Nanobody designs against DsrC

The target is the sulfur relay protein DsrC from a gammaproteobacterium.

Target sequence: MIMLNINVSTTTTAHRCYQLLDAEGFLIDPYDWSPAFTEARAAERQLELTEKHWQLISLIRHKYLILGAIPPMRSVCKAIGFEKHELKEQFGSCLDIWRLAGLPYPGEEAKTYMS

Starting nanobody: QVQLQESGGGLVQAGGSLRLSCAASGGTYSLQYMGWFRQAPGKEREFVAASFWVDDDTYYADSVRGRFTISRDNAKNTVYLEMNSLKPEDTAVYYCAANSANTRVLSSPSEYNFWGQGTQVTVSS

This is the structural model for those sequences.
């Protein structure tokens, strides 16, 4: 079982953070997201968040929430300036980037493609 | 904390042009949207335009589409509102706004957590 401990505000506890994620670690309601969510997820992986990371998170969330589409993740990462090896070293997969961005389960086809 | 400072307001004749600027400073790394709202006397604050911070996606109220242009200078952390073909109905205090959290509706003032002090635009006939 993967447990996510998020200190997002004084009202959020470890049990509430766990309840916000589905069984595969995706945020169930993307509007429960805040920058603190991403900071907590990054800290769990010992990932230092840079401006490039925040631009990536913002871009993915924008494309999904405002435009209503799952963006081509490789193209988005490349446009921000991430090299392929950086993505693998820092995240492992596009699916882990999706988790870090606080977005919901992307569906089976997208999950397979992002893996 | 993000701070926003507008400039460029003034008095202009109908049909004229004006450019507003909004410089952002402080923790701007997590900004998602910056934009402009306006408030005429006796009216509610209304959406004018917004720009996504990371790329070129822009959004306009129907009343200004084709006449106003929002743009960015990322090196200066500044957004601009270029206003052309101005009408007396465009007279208002123009506010710069920014958001660093969830945004459901780009045109809703309640979705923005940082605001400038406002700059007056007056369009005379």

Both chains are numbered sequentially. All structures and binding effects here are inferred by computation, not observed.

What does Y29->D/Y33->F do to the starting nanobody, our first reference? Its Y29 lies against target E51 and W54, and its Y33 packs against and hydrogen-bonds to target H62. Computed binding drops sharply, with no reliable pose. Placing an acid near E51 or removing the hydroxyl that meets H62 could each be responsible.

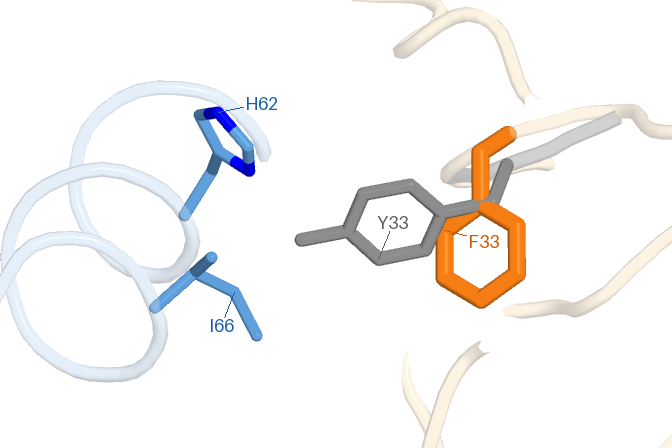
Y33->F, overlaid on the reference pose near target H62 and I66, with the old side chain gray, the new one orange and target residues blue. Each close-up shows one of several predicted models, with close polar atoms joined by dashes; only those that persist from model to model count as bonds in the text.

How does R104->Q fare, in CDR3, where the arginine rests on target Y31? It scores far below the reference, and its placement is uncertain. Arginine's charge or reach may matter, since a cation can pair favorably with an aromatic ring.

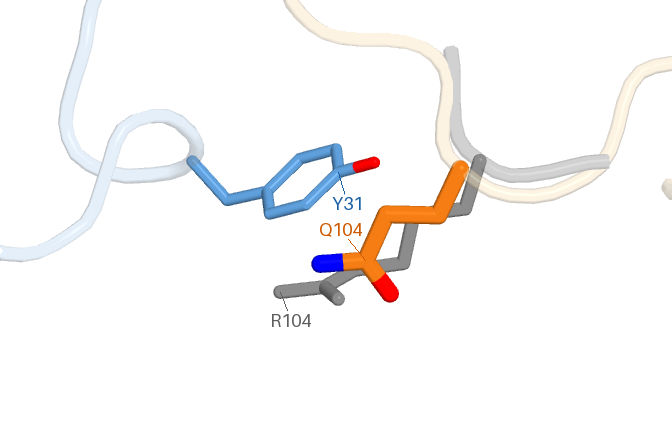
R104->Q beside target Y31.

What about Y29->N/N102->Y? Y29 touches target E51 and W54, while N102 packs against target Y31 and W33 and hydrogen-bonds to their backbone and to R61. Predicted binding is reduced, and no dependable pose emerges. Tyrosine may be unable to reproduce those hydrogen bonds, though either replacement could contribute.

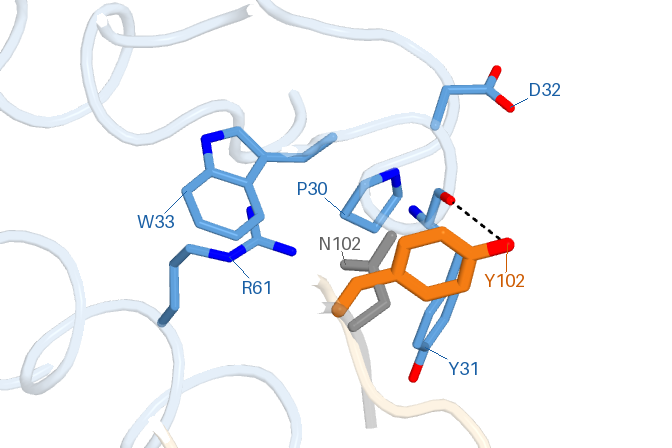
N102->Y near target Y31, W33 and R61.

What happens with R104->Y, which offers a ring where arginine meets target Y31? The modelled interaction gets much weaker, without a settled pose. An aromatic side chain apparently substitutes for arginine no better than a neutral amide does.

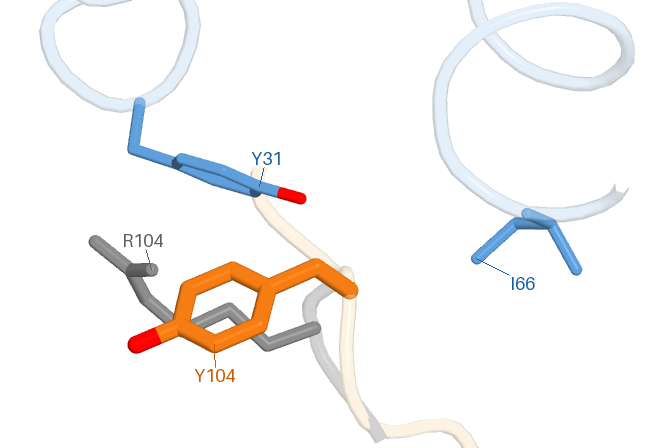
R104->Y with target Y31 and I66.

How does D55->S/R104->G compare? D55 forms a salt bridge with target K63, and R104 leans on target Y31. The design is predicted to bind worse and cannot be placed with confidence. Two charged side chains disappear together, so their costs cannot be separated.

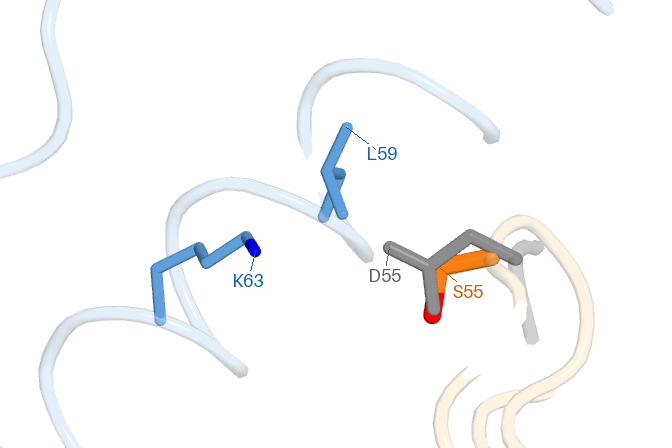
D55->S near target L59 and K63.

What follows from Y29->R/D55->E, at the tyrosine touching target E51 and W54 and the aspartate paired with target K63? Computed binding goes up greatly, and this becomes the reference. R29 still touches W54 and hydrogen-bonds to the backbone of target L49. E55 keeps the salt bridge and also reaches target L59, while the nanobody's S30 and Q32 gain contact with target P35 and W33, respectively. A positive charge near an acidic patch and a longer acid both plausibly help.

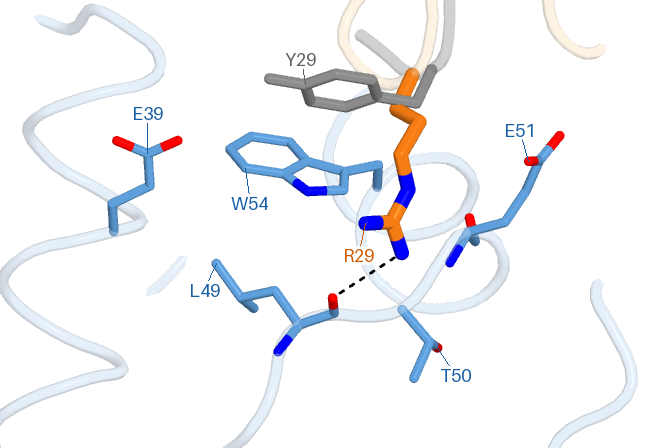
Y29->R among target E39, L49, E51 and W54.

What is the effect of Y59->G/S100->Q? Y59 packs against and hydrogen-bonds to target H62, whereas S100 only grazes target W33 and P35. Predicted binding is reduced. G59 makes no lasting contact, Q100 remains marginal, and Q32 leaves target W33. Losing the tyrosine's hold on H62 is a likely cause, though not an isolated one.

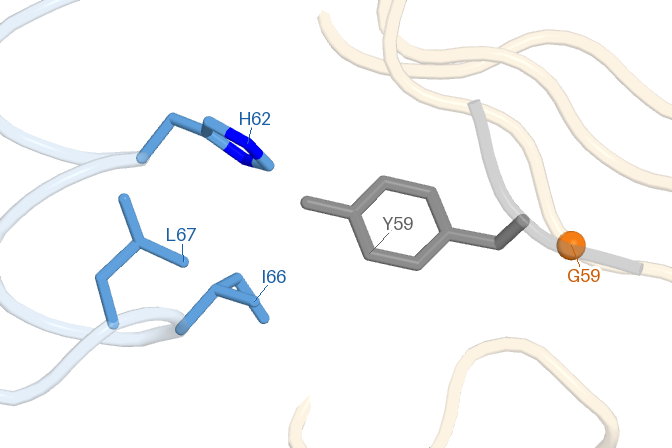
Y59->G near target H62, I66 and L67.

How do two leucines, S100->L/R104->L, perform where serine brushes target W33 and P35 and arginine meets target Y31? The design scores below the reference. L104 touches target Y31 and L65, but L100 gains nothing, and S30 and Q32 lose their recently acquired contacts. Extra hydrophobic contact seems insufficient to offset these changes.

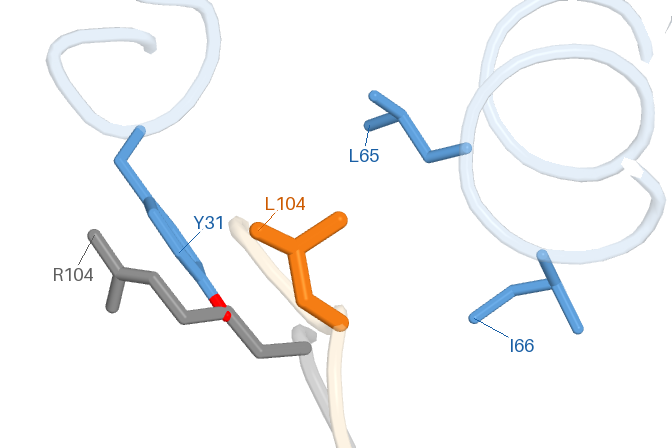
R104->L with target Y31, L65 and I66.

What does S100->P do alone, given the serine's faint contact with target W33 and P35? The modelled interaction gets weaker. Proline only skims P35, and Q32 again slips off target W33. Its rigid backbone may reshape CDR3, which would let a barely contacting position matter.

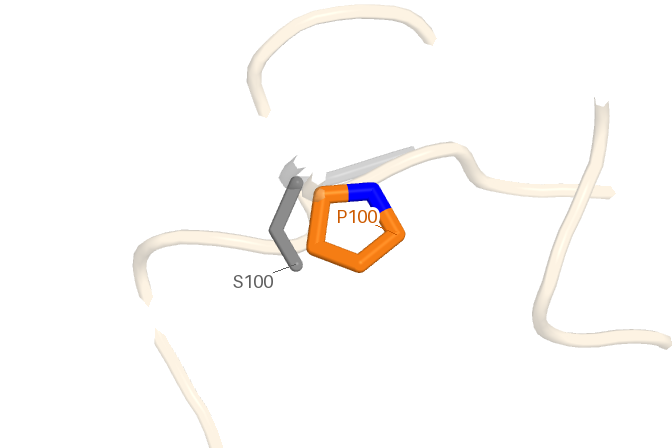
S100->P, with no target residue near enough to be drawn.

What comes of R29->K/Y33->K? R29 holds target W54 and the L49 backbone, and Y33 engages target H62. The design is predicted to bind far worse, with no trustworthy pose. Lysine keeps the charge at 29 but offers fewer hydrogen bonds, and at 33 it removes a ring. Either could hurt.

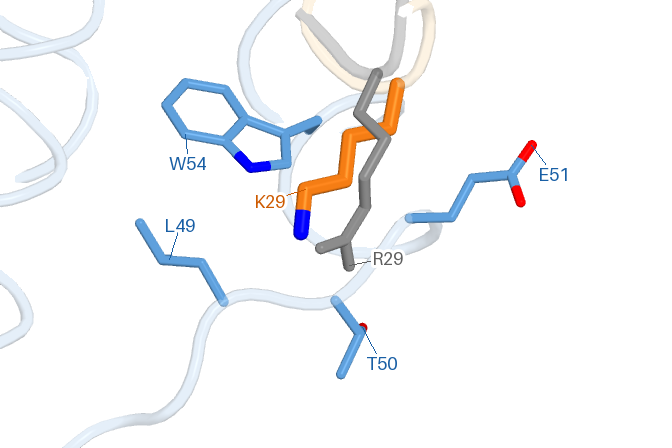
R29->K near target L49, E51 and W54.

How does Y33->L affect the site where tyrosine both packs against and hydrogen-bonds to target H62? Computed binding goes down. Leucine keeps the packing but not the hydrogen bond. Q32 shifts from target W33 to H62, D57 pairs with target K63, and A101 touches target W33, yet these gains apparently cannot replace the tyrosine.

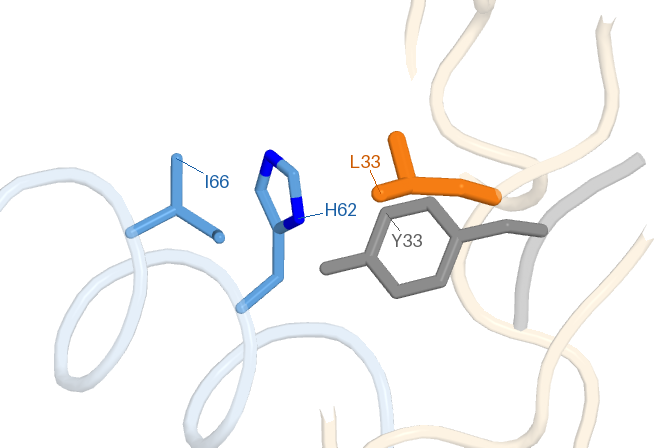
Y33->L beside target H62 and I66.

What about Q32->F/F52->I, where glutamine touches target W33 and phenylalanine covers target S58, L59 and H62? Predicted binding is improved, and both replacements join the reference. F32 takes over that helical patch, while I52 touches only H62. S100 settles against target W33 and P35, and A101 against S58, although D57, Y59 and N102 each give up a contact. The pair may work together, with the smaller residue at 52 making room for a ring from CDR1.

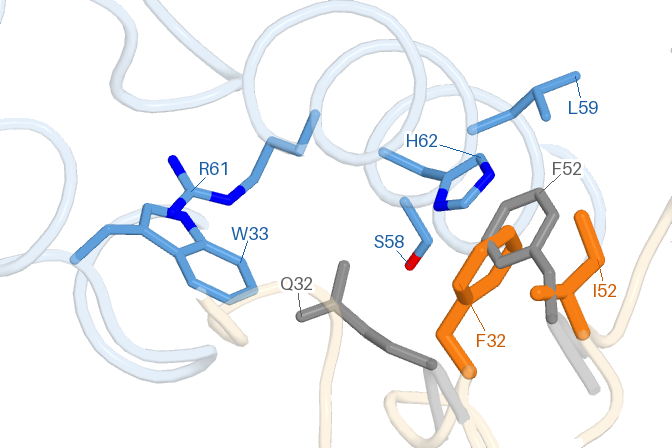
Q32->F/F52->I with target W33, S58, L59 and H62.

What happens with W53->R, at a CDR2 tryptophan that makes no consistent target contact? The design scores far above the reference and takes its place. R53 forms a salt bridge with target E51, Y59 packs against target H62 again, and N102 loses touch with target Y31. The gain probably comes from giving an exposed acid a complementary charge.

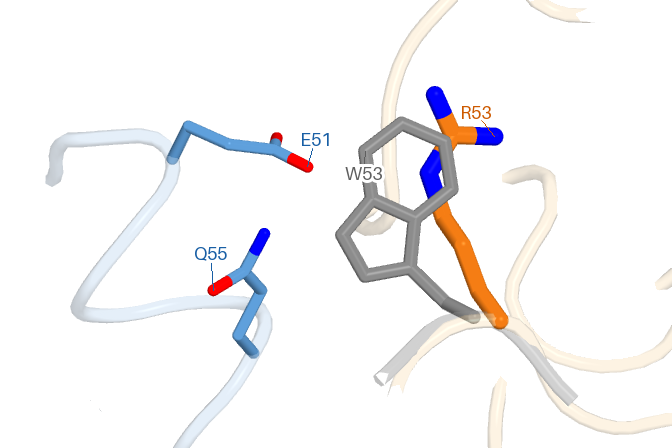
W53->R near target E51 and Q55.

How does F32->R/D57->V fare? F32 covers target S58, L59 and H62, and in this reference D57 hydrogen-bonds to H62. The modelled interaction gets far weaker, and the pose is unresolved. Arginine may fit poorly on a patch flanked by target R61 and K63, and valine cannot make the aspartate's hydrogen bond.

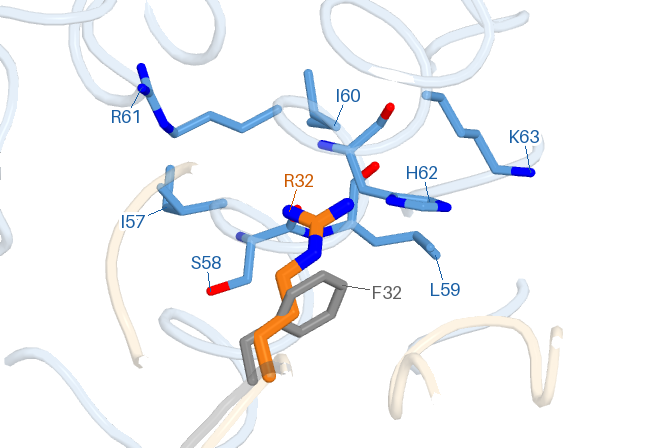
F32->R, overlaid on the reference pose near target S58, L59, R61, H62 and K63.

What does I52->L, a swap of isomers, do at a residue resting on target H62? It is predicted to bind worse. Leucine still touches H62, and R29, V54 and N102 each add a contact, but Y59 stops packing against H62. Branching may matter here, though the contacts alone do not explain the loss.

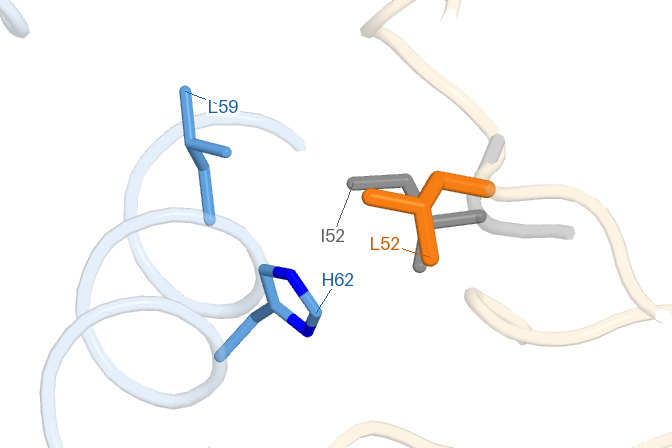
I52->L beside target L59 and H62.

What is the effect of V54->L/E55->A? V54 touches target Q55, and E55 lies against target L59 while pairing with K63. Computed binding falls steeply. L54 keeps the Q55 contact, but A55 no longer engages the target, and Y59 loses its packing on target H62. The missing salt bridge is the likeliest cause, although leucine may share the blame.

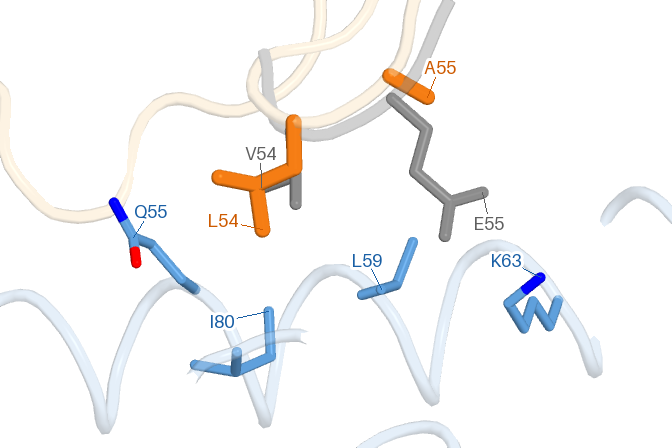
V54->L/E55->A near target Q55, L59 and K63.

How does N102->Y behave by itself, now that the asparagine packs against target W33 and hydrogen-bonds to its backbone and to target R61? Predicted binding is greatly reduced. The tyrosine lies against target Y31 and W33 but makes neither hydrogen bond. This site appears to need well-placed polar groups more than aromatic surface.

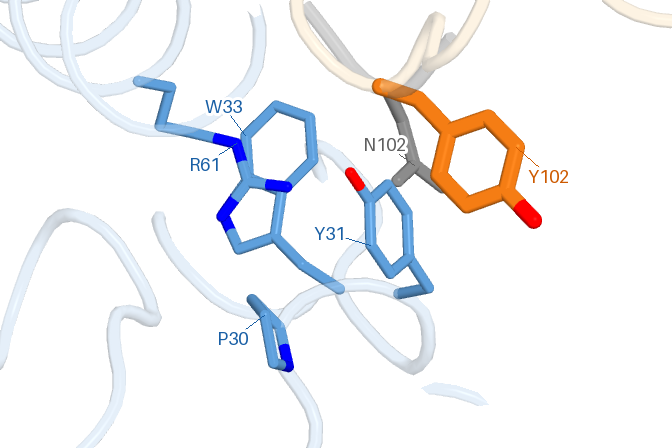
N102->Y among target Y31, W33 and R61.

What follows from F32->L/R104->W, at the ring covering target S58, L59 and H62 and the arginine on target Y31? The design scores far below the reference, with no convincing pose. Earlier results cast suspicion on losing R104, but leucine may also cover the helix less well.

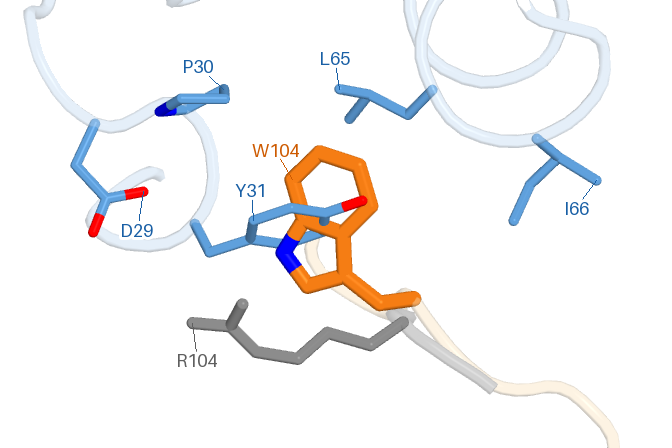
R104->W, overlaid on the reference pose near target Y31, L65 and I66.

What about R29->F/S100->R? R29 now touches target P35 and W54 and forms a salt bridge with target E39, while S100 sits against target W33 and P35. The modelled interaction gets much weaker. F29 touches target E51 and W54 but cannot pair with E39, R100 scarcely meets P35, and A101 loses its packing on target R61. Lost charge pairing and excess bulk at 100 are both plausible causes.

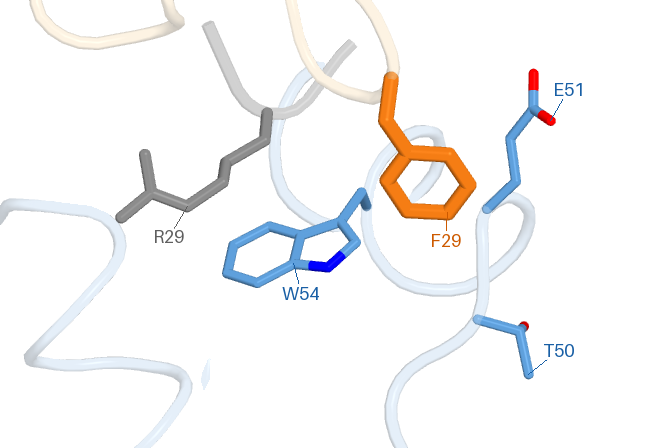
R29->F near target E51 and W54, with the reference nanobody overlaid on the new pose.

The best design carries Y29->R/Q32->F/F52->I/W53->R/D55->E. It has a confidently modelled interface and is predicted to bind far better than the starting nanobody.

Final sequence: QVQLQESGGGLVQAGGSLRLSCAASGGTRSLFYMGWFRQAPGKEREFVAASIRVEDDTYYADSVRGRFTISRDNAKNTVYLEMNSLKPEDTAVYYCAANSANTRVLSSPSEYNFWGQGTQVTVSS

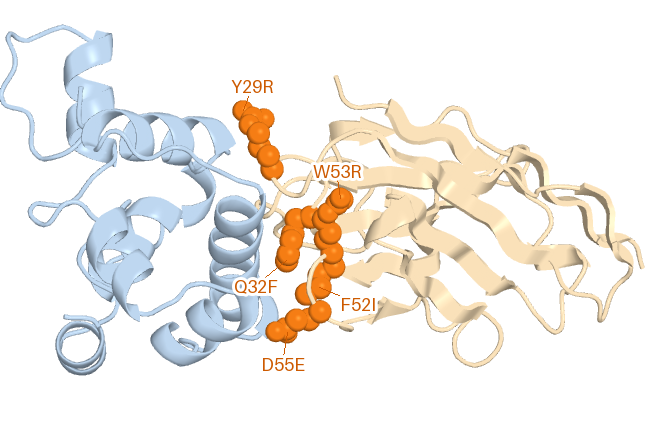
The final complex, with the target pale blue, the nanobody pale orange and side chains that differ from the start as orange spheres.

The predictions favor a binder that covers the target's helical patch at S58, L59 and H62 and matches the charges around it. On the nanobody, that means an aromatic F32 beside I52, with Y33, D57 and Y59 hydrogen-bonding to target H62. It also means arginines at 29 and 53 for target E39 and E51, and glutamate at 55 for target K63. Of the added residues, only R53 was tested alone. In CDR3, the predictions favor a small serine at 100, asparagine at 102 for hydrogen bonds to target W33 and R61, and arginine at 104 against target Y31. They argue against proline or bulk at 100, leucine at 33 or 52, replacing R104, and trading hydrogen bonds or salt bridges for hydrophobic contact.